Side-chain swaps in a nanobody against a bacterial toxin

Our target was a bacterial toxin, or possibly one domain of it, and the site was a helical surface with a strand beside it.

The toxin sequence: MNSRKLKSFLLTKDADSDLDEIFDYTEGEYGFNQAVKYLSDLDNLFEQLVQNPNLGRERNEIKKGIYSIIENEHIVFYEIHENHILIARVLHGRRDIPKFIK

The starting nanobody, 119 residues long: EVQLVESGGGLVQPGGSLRLSCAASGFTLIIKAMSWVRQAPGKGLEWVATIEGIKGTIDYVDSVKGRFTISRDNAKKSLYLQMNSLRAEDTAVYYCAKILLPYEEIDSRGQGTLVTVSS

Here is the predicted structure of the unmutated complex.
């Protein structure tokens, strides 16, 4: 079986908004520099998923074909597509996950 | 709600300069891919410049390299395009756009600001 190497990632509109909320919360609580670092770490994780999509765990019990991986205080939910990774949501780890994934 | 409002366009002679501004609200400017795109009369949209993500990675279309500078200011929630050494072929309506990378899909854009470079 050939190794999969995806060229890019895309964000859903919900995931895009999730990142806004994370930045705002982190900046408010820990300052601008920490917010920048946290979002840089998330961006680096997304690039790692492009290079190795199977780093996360398959979570079919939540939604068929969805994967998850933990980054610090958040869980990144993503789908693997032919030419890209789709970042579906970035949710705080204490949220009721099935409610926010559809 | 995402809102993008361009300003700073006008009439300028060849060789002149203009600075375009884009007031951005409803999202975190410095973590997004932001572009200037332009549309000359009777033509399609042309990508001009992008500043992307936390790292602020910048790219330009070849025809404007060395003449245009894209920048942003998080405190003012604004994106800018400094245009120097303007040429007649730079005449266009310029749009500020929020982009969903990597395919440069325009997620949102403003109404545009007209730049006319004419003697």
């Amino acid at each position: 079986m050939n190794s999969r190497k995806l060229k890019s990632f895309l964000l859903t509109k919900d995931a895009d908004s999730d990142l806004d909320e994370i930045f705002d919360y982190t900046e408010g609580e820990y300052g601008f520099n920490q917010a920048v670092k946290y979002l840089s770490d998330l961006d680096n994780l997304f690039e790692q998923l492009v290079q190795n999509p199977n780093l996360g765990r398959e979570r079919n019990e939540i939604k068929k074909g969805i994967y998850s991986i933990i980054e610090n205080e958040h869980i990144v939910f993503y789908e693997i597509h032919e030419n890209h990774i789709l970042i579906a949501r970035v949710l705080h780890g204490r949220r009721d996950i099935p409610k926010f994934i559809k | 709600e995402v809102q993008l409002v361009e300003s700073g366009g006008g009439l300028v002679q060849p060789g002149g300069s203009l600075r375009l501004s884009c007031a951005a609200s409803g999202f975190t400017l410095i973590i997004k891919a932001m572009s200037w795109v332009r549309q000359a009369p009777g033509k399609g949209l042309e990508w001009v410049a992008t500043i992307e993500g936390i790292k602020g990675t910048i790219d330009y279309v070849d025809s404007v390299k060395g003449r245009f500078t894209i920048s942003r200011d998080n405190a003012k929630k604004s994106l800018y395009l400094q245009m120097n050494s303007l040429r007649a072929e730079d005449t266009a309506v310029y749009y500020c756009a929020k982009i969903l990378l990597p395919y440069e899909e325009i997620d949102s854009r403003g109404q545009g600001t007209l730049v006319t470079v004419s003697s």

Numbering ran sequentially along each chain, with no antibody scheme. In the starting model, the nanobody's first binding loop, CDR1, lay over the toxin's acidic D16 and D20 and hydrophobic L19, F23, F32 and L39. CDR2 met toxin V36, L39 and S40, while CDR3 reached toxin L10, K13 and D16. Every structure and binding effect here was a computed best guess, and none was measured. Each candidate was compared with the best design so far, which we'll call the reference.

1. We began with Y to G at position 103 in CDR3, where the tyrosine had no steady contact with the toxin. Predicted binding stayed about the same, and the reference stood. Glycine made no steady contact either, so the ring was probably contributing little.

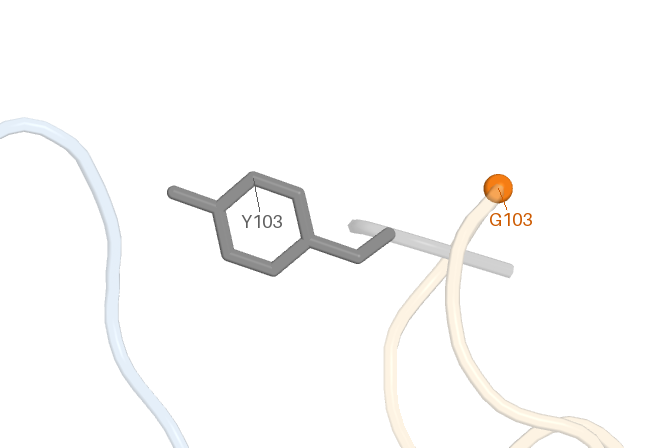
Y to G at position 103, old binder overlaid on the new pose, with old side chains gray, new ones orange and toxin residues blue, though none is near enough to appear here. Throughout, dashed lines are the polar contacts of just the one model drawn; the text follows the consensus of the predictions, so the two can differ.

2. Next came two swaps, I to R at position 31 in CDR1 and L to N at position 100 in CDR3. The isoleucine had rested against toxin L19, F23 and L39, while the leucine grazed L11 and D16. No real change in affinity was expected. In a shifted pose, binder R31 formed salt bridges with toxin D16 and D20, and N100 found no steady partner. But binder K98 lost its bridge to D16 and K32 its hydrogen bond there, so the new interactions may simply have replaced old ones.

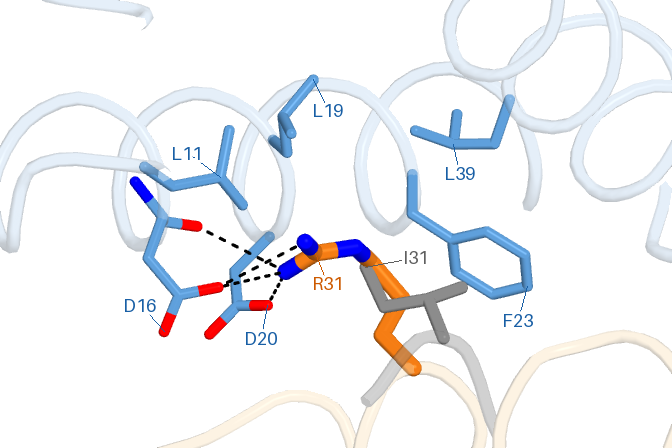
I to R at position 31, with toxin D16, L19, D20, F23 and L39.

3. In CDR2, the swap was K to I at position 55, whose lysine just brushed toxin N44. This was a predicted loss. The complex could not be modelled confidently, and so faint a contact hardly explained the result, though lysine may have suited the nearby acidic toxin residues better.

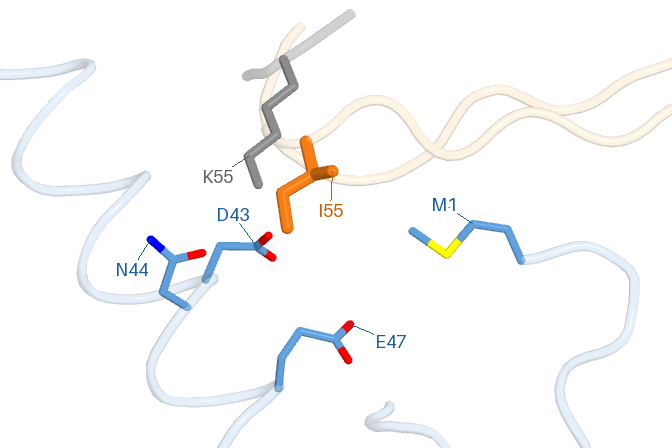
K to I at position 55, with toxin D43, N44 and E47.

4. What about K to R at position 98? This CDR3 lysine formed a salt bridge with toxin D16. The swap was expected to reduce affinity, and it gave no reliable pose. Since the charge was preserved, arginine's larger, flatter tip may have fitted poorly.

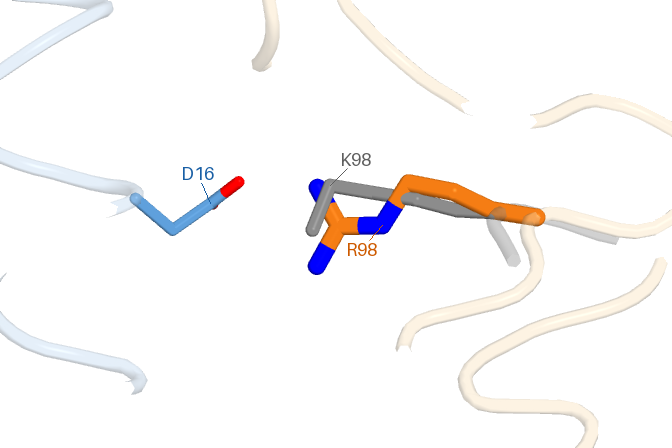
K to R at position 98, with toxin D16.

5. Back in CDR1, I to W at position 30 replaced a side chain nestled against toxin F23 and F32. The predicted loss was large. No trustworthy pose emerged, but tryptophan was plausibly too bulky for the space beside those two rings.

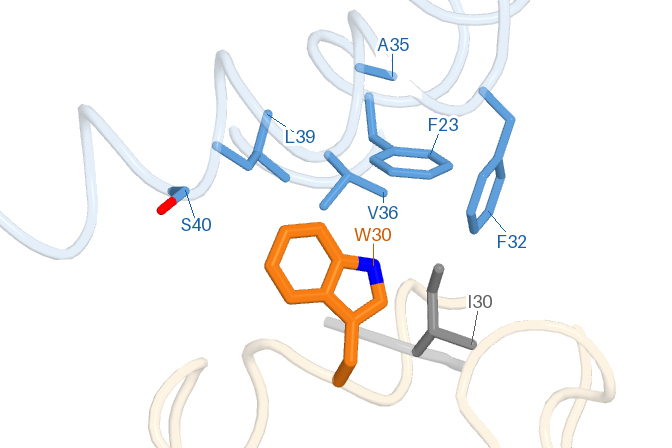
I to W at position 30, with toxin F23, F32, V36 and L39.

6. This candidate combined I to D at position 31, which lay against toxin L19, F23 and L39, with K to R at position 98, the partner of toxin D16. It was expected to be a weaker binder, and its placement was uncertain. Aspartate might have been repelled by the acidic patch, but the arginine swap had been a predicted loss on its own, so we could not blame position 31.

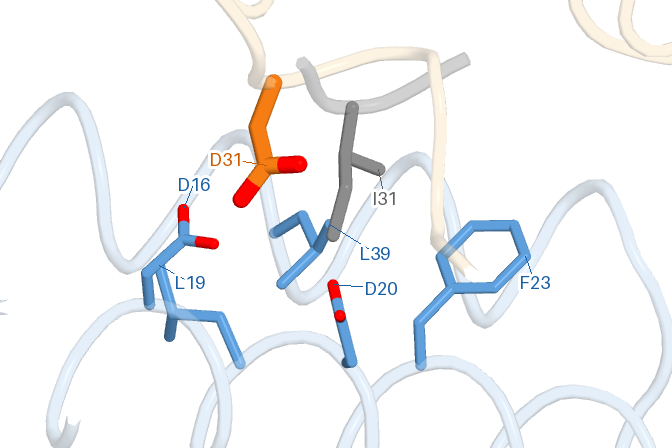
I to D at position 31, with toxin D16, L19, D20 and F23.

7. Then came K to N at position 32. This CDR1 lysine bridged toxin D16 and D20, lay against D16 and hydrogen-bonded to its backbone. The swap was expected to hurt badly. There was no dependable pose to inspect, but a short, neutral asparagine presumably could not replace a charge serving two acids.

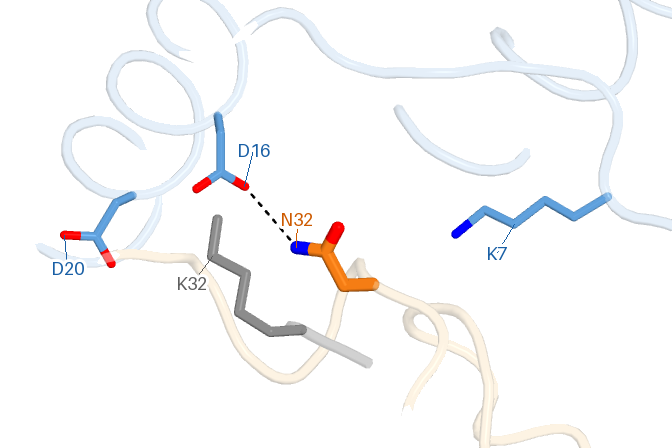
K to N at position 32, with toxin K7, D16 and D20.

8. With I to N at position 31, the isoleucine touching toxin L19, F23 and L39 was changed by itself. Predicted affinity held level. Binder N31 kept only the L39 contact, binder I30 moved from the toxin's two phenylalanines to V36, and binder T28 added packing against D20. The loop apparently could rearrange around a polar residue here.

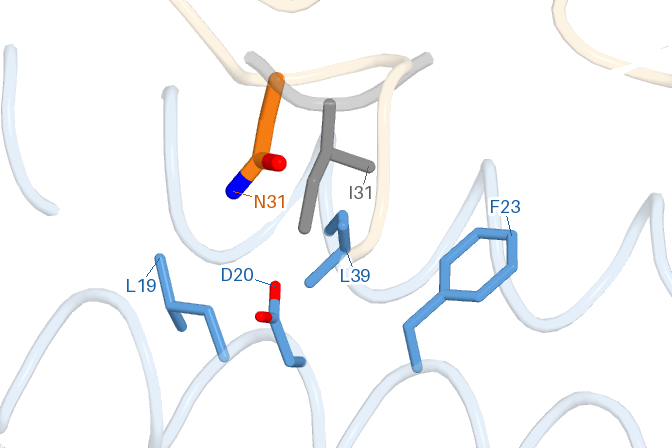
I to N at position 31, with toxin L19, D20, F23 and L39.

9. Two CDR1 neighbors changed together, F to R at position 27 and T to R at position 28. The phenylalanine had skimmed toxin D20, while the threonine hydrogen-bonded to D20 through both backbone and side chain and leaned on F23. This candidate was expected to be a much weaker binder. It had no convincing pose. Despite the acids nearby, two long charged side chains may have disturbed the loop, though their effects could not be separated.

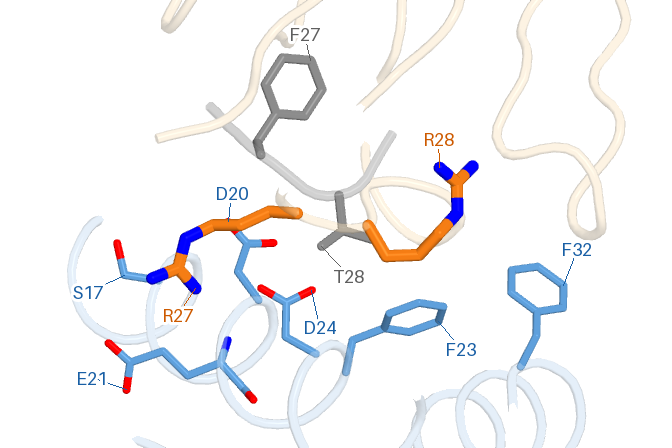
F to R at position 27 and T to R at position 28, with toxin D20, E21, F23 and D24.

10. Here the swap was K to R at position 32, the lysine that bridged toxin D16 and D20. The result was a predicted loss, milder than with asparagine. The contacts were unresolved, but the comparison suggested that both positive charge and lysine's particular shape mattered.

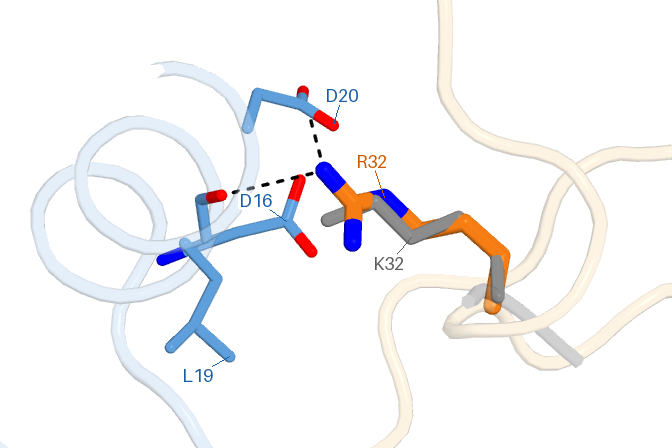
K to R at position 32, with toxin D16, L19 and D20.

11. K to Y at position 32 was paired with K to S at position 55, replacing the partner of toxin D16 and D20 and a light contact with N44. Together they were expected to reduce affinity sharply, and no clear pose remained. Losing the charge at 32 was a likely cause, although serine could have contributed.

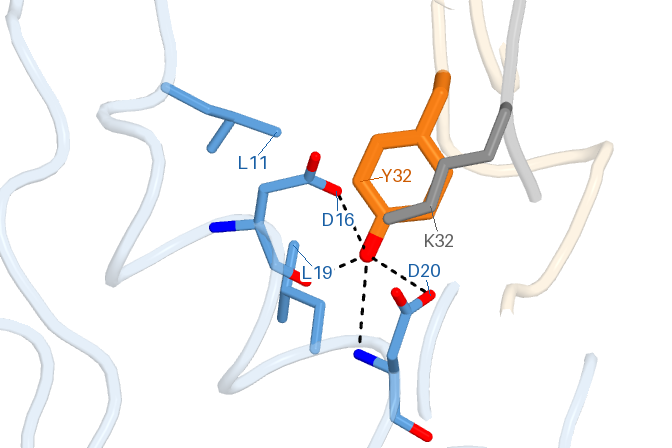
K to Y at position 32, with toxin L11, D16, L19 and D20.

12. Late in CDR3, D to Q at position 107 removed an aspartate that bridged toxin K13 but also sat near the like-charged D16. The prediction was essentially unchanged. Glutamine only brushed those two residues, so perhaps a lost attraction and a relieved repulsion cancelled out.

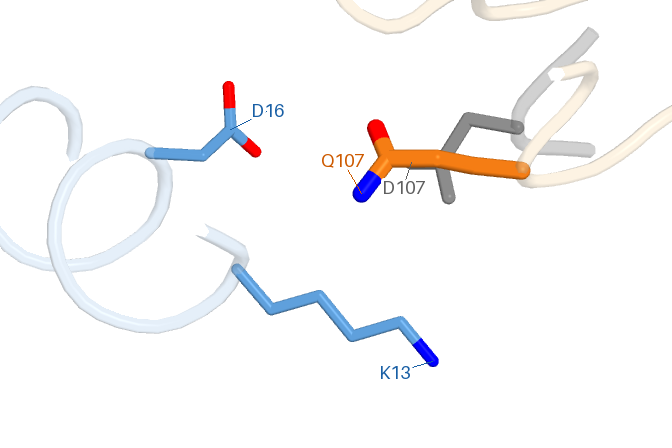
D to Q at position 107, with toxin K13 and D16.

13. D to Q at position 107 returned alongside L to F at position 101, changing the partner of toxin K13 and a CDR3 leucine that grazed L10. The pair was expected neither to help nor to hurt. The pose shifted, with binder F101 lightly touching toxin L10 and L11, Q107 lacking steady contact, and binder E104 meeting toxin R4. The larger ring seemed to add little grip.

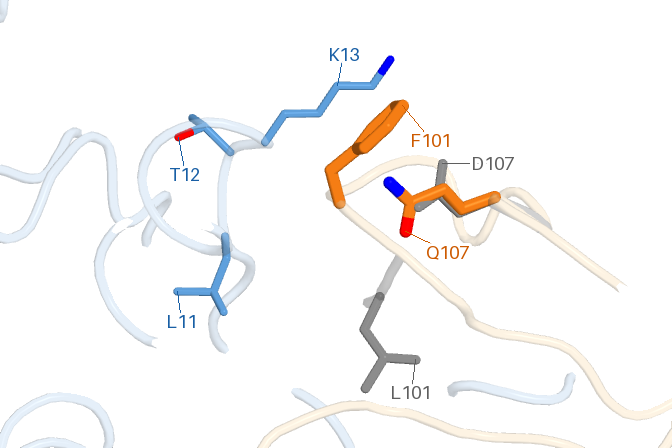
L to F at position 101 and D to Q at position 107, old binder overlaid on the new pose, with toxin L11, T12 and K13.

14. Another CDR3 candidate carried Y to L at position 103 and D to I at position 107. The tyrosine had no regular partner, and the aspartate bridged toxin K13. These swaps were expected to hurt, and left the pose in doubt. Both original side chains had been replaceable earlier, so the trouble probably lay in what was introduced at one or both positions.

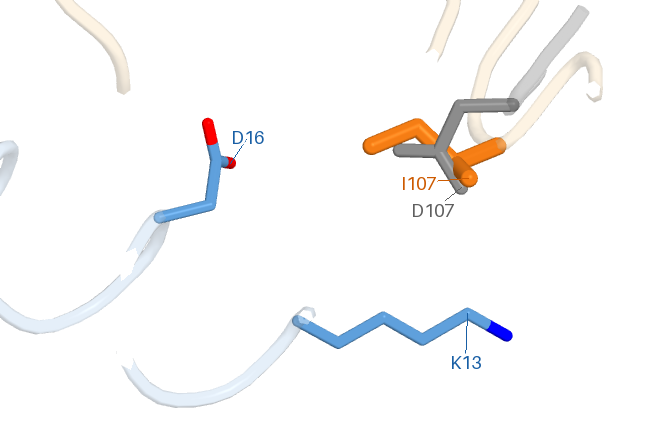
D to I at position 107, with toxin K13 and D16.

15. F to Q at position 27 came with L to I at position 101, where the old residues made only glancing contact with toxin D20 and L10, respectively. We saw a predicted loss, with no secure pose and no explanation from those contacts. Phenylalanine at 27 often supports the fold of CDR1, but it was never changed alone here.

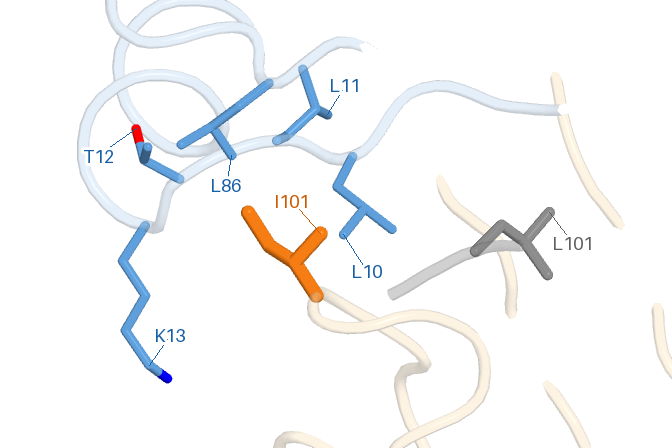
L to I at position 101, overlaid on the earlier pose, with toxin L10, L11, T12 and K13.

16. Now consider P to G at position 102 with Y to T at position 103. The CDR3 proline had rested on toxin L10, while the tyrosine had no lasting contact. This was a large predicted gain, and the candidate became the reference. Binder T103 took over the packing against L10, and G102 brushed toxin F9 and L10. Binder L101 now lay against toxin L11, with a hydrogen bond between their backbones. Trading rigid proline for flexible glycine may have let the loop settle along the toxin's strand, but neither swap was tested alone.

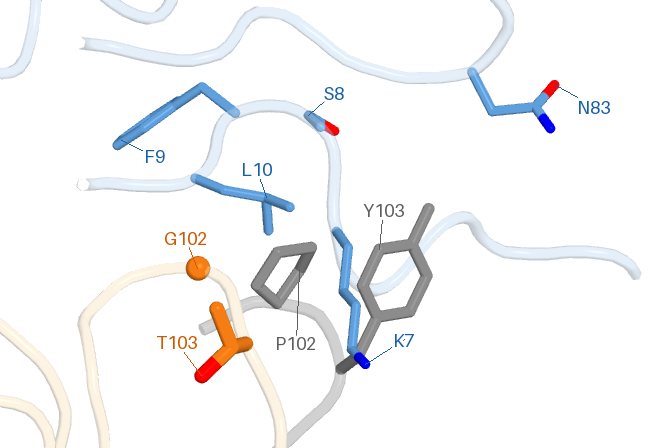
P to G at position 102 and Y to T at position 103, with toxin K7, S8, F9 and L10.

17. On that reference came T to V at position 28. The threonine touched toxin F23 and by now hydrogen-bonded to D20 only through its backbone. The swap was expected to enhance affinity and was carried forward. Valine kept both interactions and added packing against D20, so a methyl group probably served better than a hydroxyl with no toxin partner. Farther away, binder W47 met toxin S3, while toxin R4 gained a salt bridge from binder E52 and a hydrogen bond with the backbone of T103.

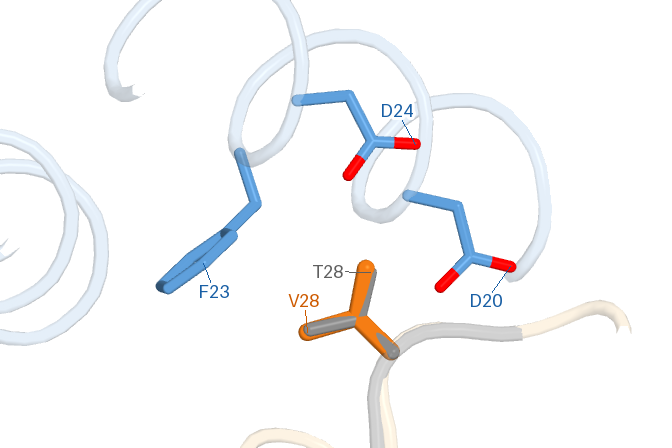
T to V at position 28, with toxin D20, F23 and D24.

18. V to I at position 28 was joined by I to W at position 99 in CDR3. The valine contacted toxin D20 and F23, and the isoleucine at 99 scarcely reached R4. Expected affinity was about equal, so neither swap was kept. Binder I28 reproduced valine's contacts and W99 lay against R4, but the added bulk apparently brought no net benefit.

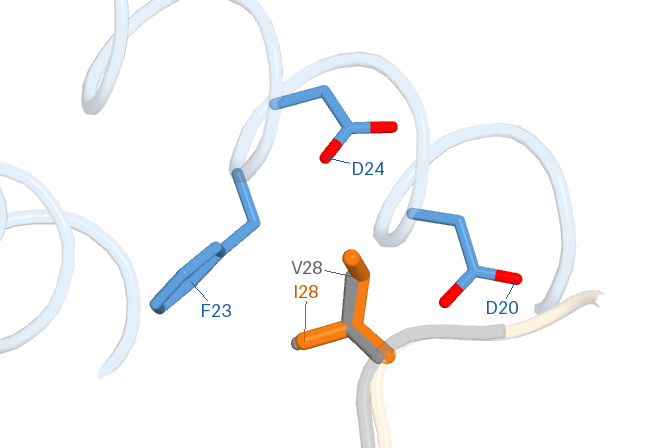
V to I at position 28, with toxin D20, F23 and D24.

19. This candidate had G to R at position 102 and T to I at position 103. The glycine had lightly touched toxin L6, K7, F9 and L10, while the threonine sat on L10 and bonded to R4 through its backbone. It was expected to be a weaker binder. Binder R102 only grazed L10, and I103 held no steady contact. Binder L101 and E104 also lost their packing against toxin F9 and L6, suggesting that the pair had loosened the loop's fit.

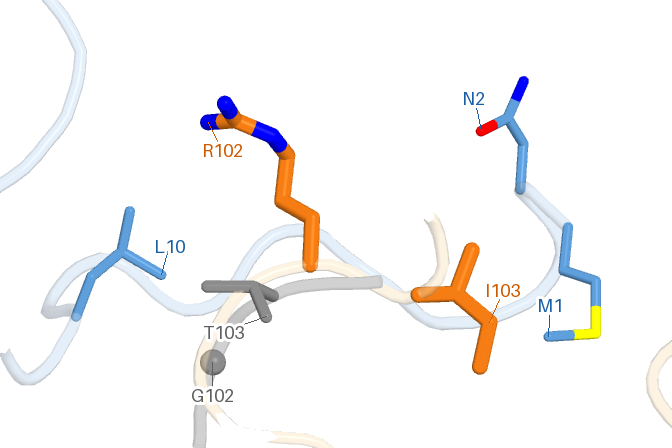
G to R at position 102 and T to I at position 103, old binder overlaid on the new pose, with toxin M1, N2 and L10.

The best design overall was candidate 17, carrying V28, G102 and T103. It was expected to be a much stronger binder than the start, although its modelled interface was only moderately confident.

Its sequence: EVQLVESGGGLVQPGGSLRLSCAASGFVLIIKAMSWVRQAPGKGLEWVATIEGIKGTIDYVDSVKGRFTISRDNAKKSLYLQMNSLRAEDTAVYYCAKILLGTEEIDSRGQGTLVTVSS

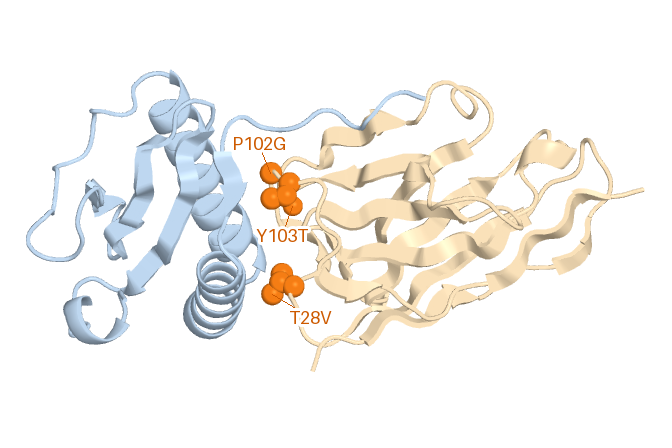
The whole final complex, with the toxin pale blue, the nanobody pale orange and side chains that differ from the start as orange spheres.

So what did this target want? At the toxin's acidic patch, the predictions favored lysine at binder position 32, bridging D16 and D20, and at 98, bridging D16. On the hydrophobic helical surface, they favored medium-sized branched side chains: valine at 28 and isoleucine at 30, alongside the untested I54. Along the strand, they favored G102 with T103, a combination in which binder L101 paired with the backbone of toxin L11. Lysine was also preferred at 55, where it ultimately bridged toxin D43, while positions 31 and 107 tolerated some polar replacements. The predictions argued against replacing K32 or K98, even with arginine, against tryptophan at 30 or isoleucine at 55, and against the paired arginines at 27 and 28 or arginine with isoleucine at 102 and 103.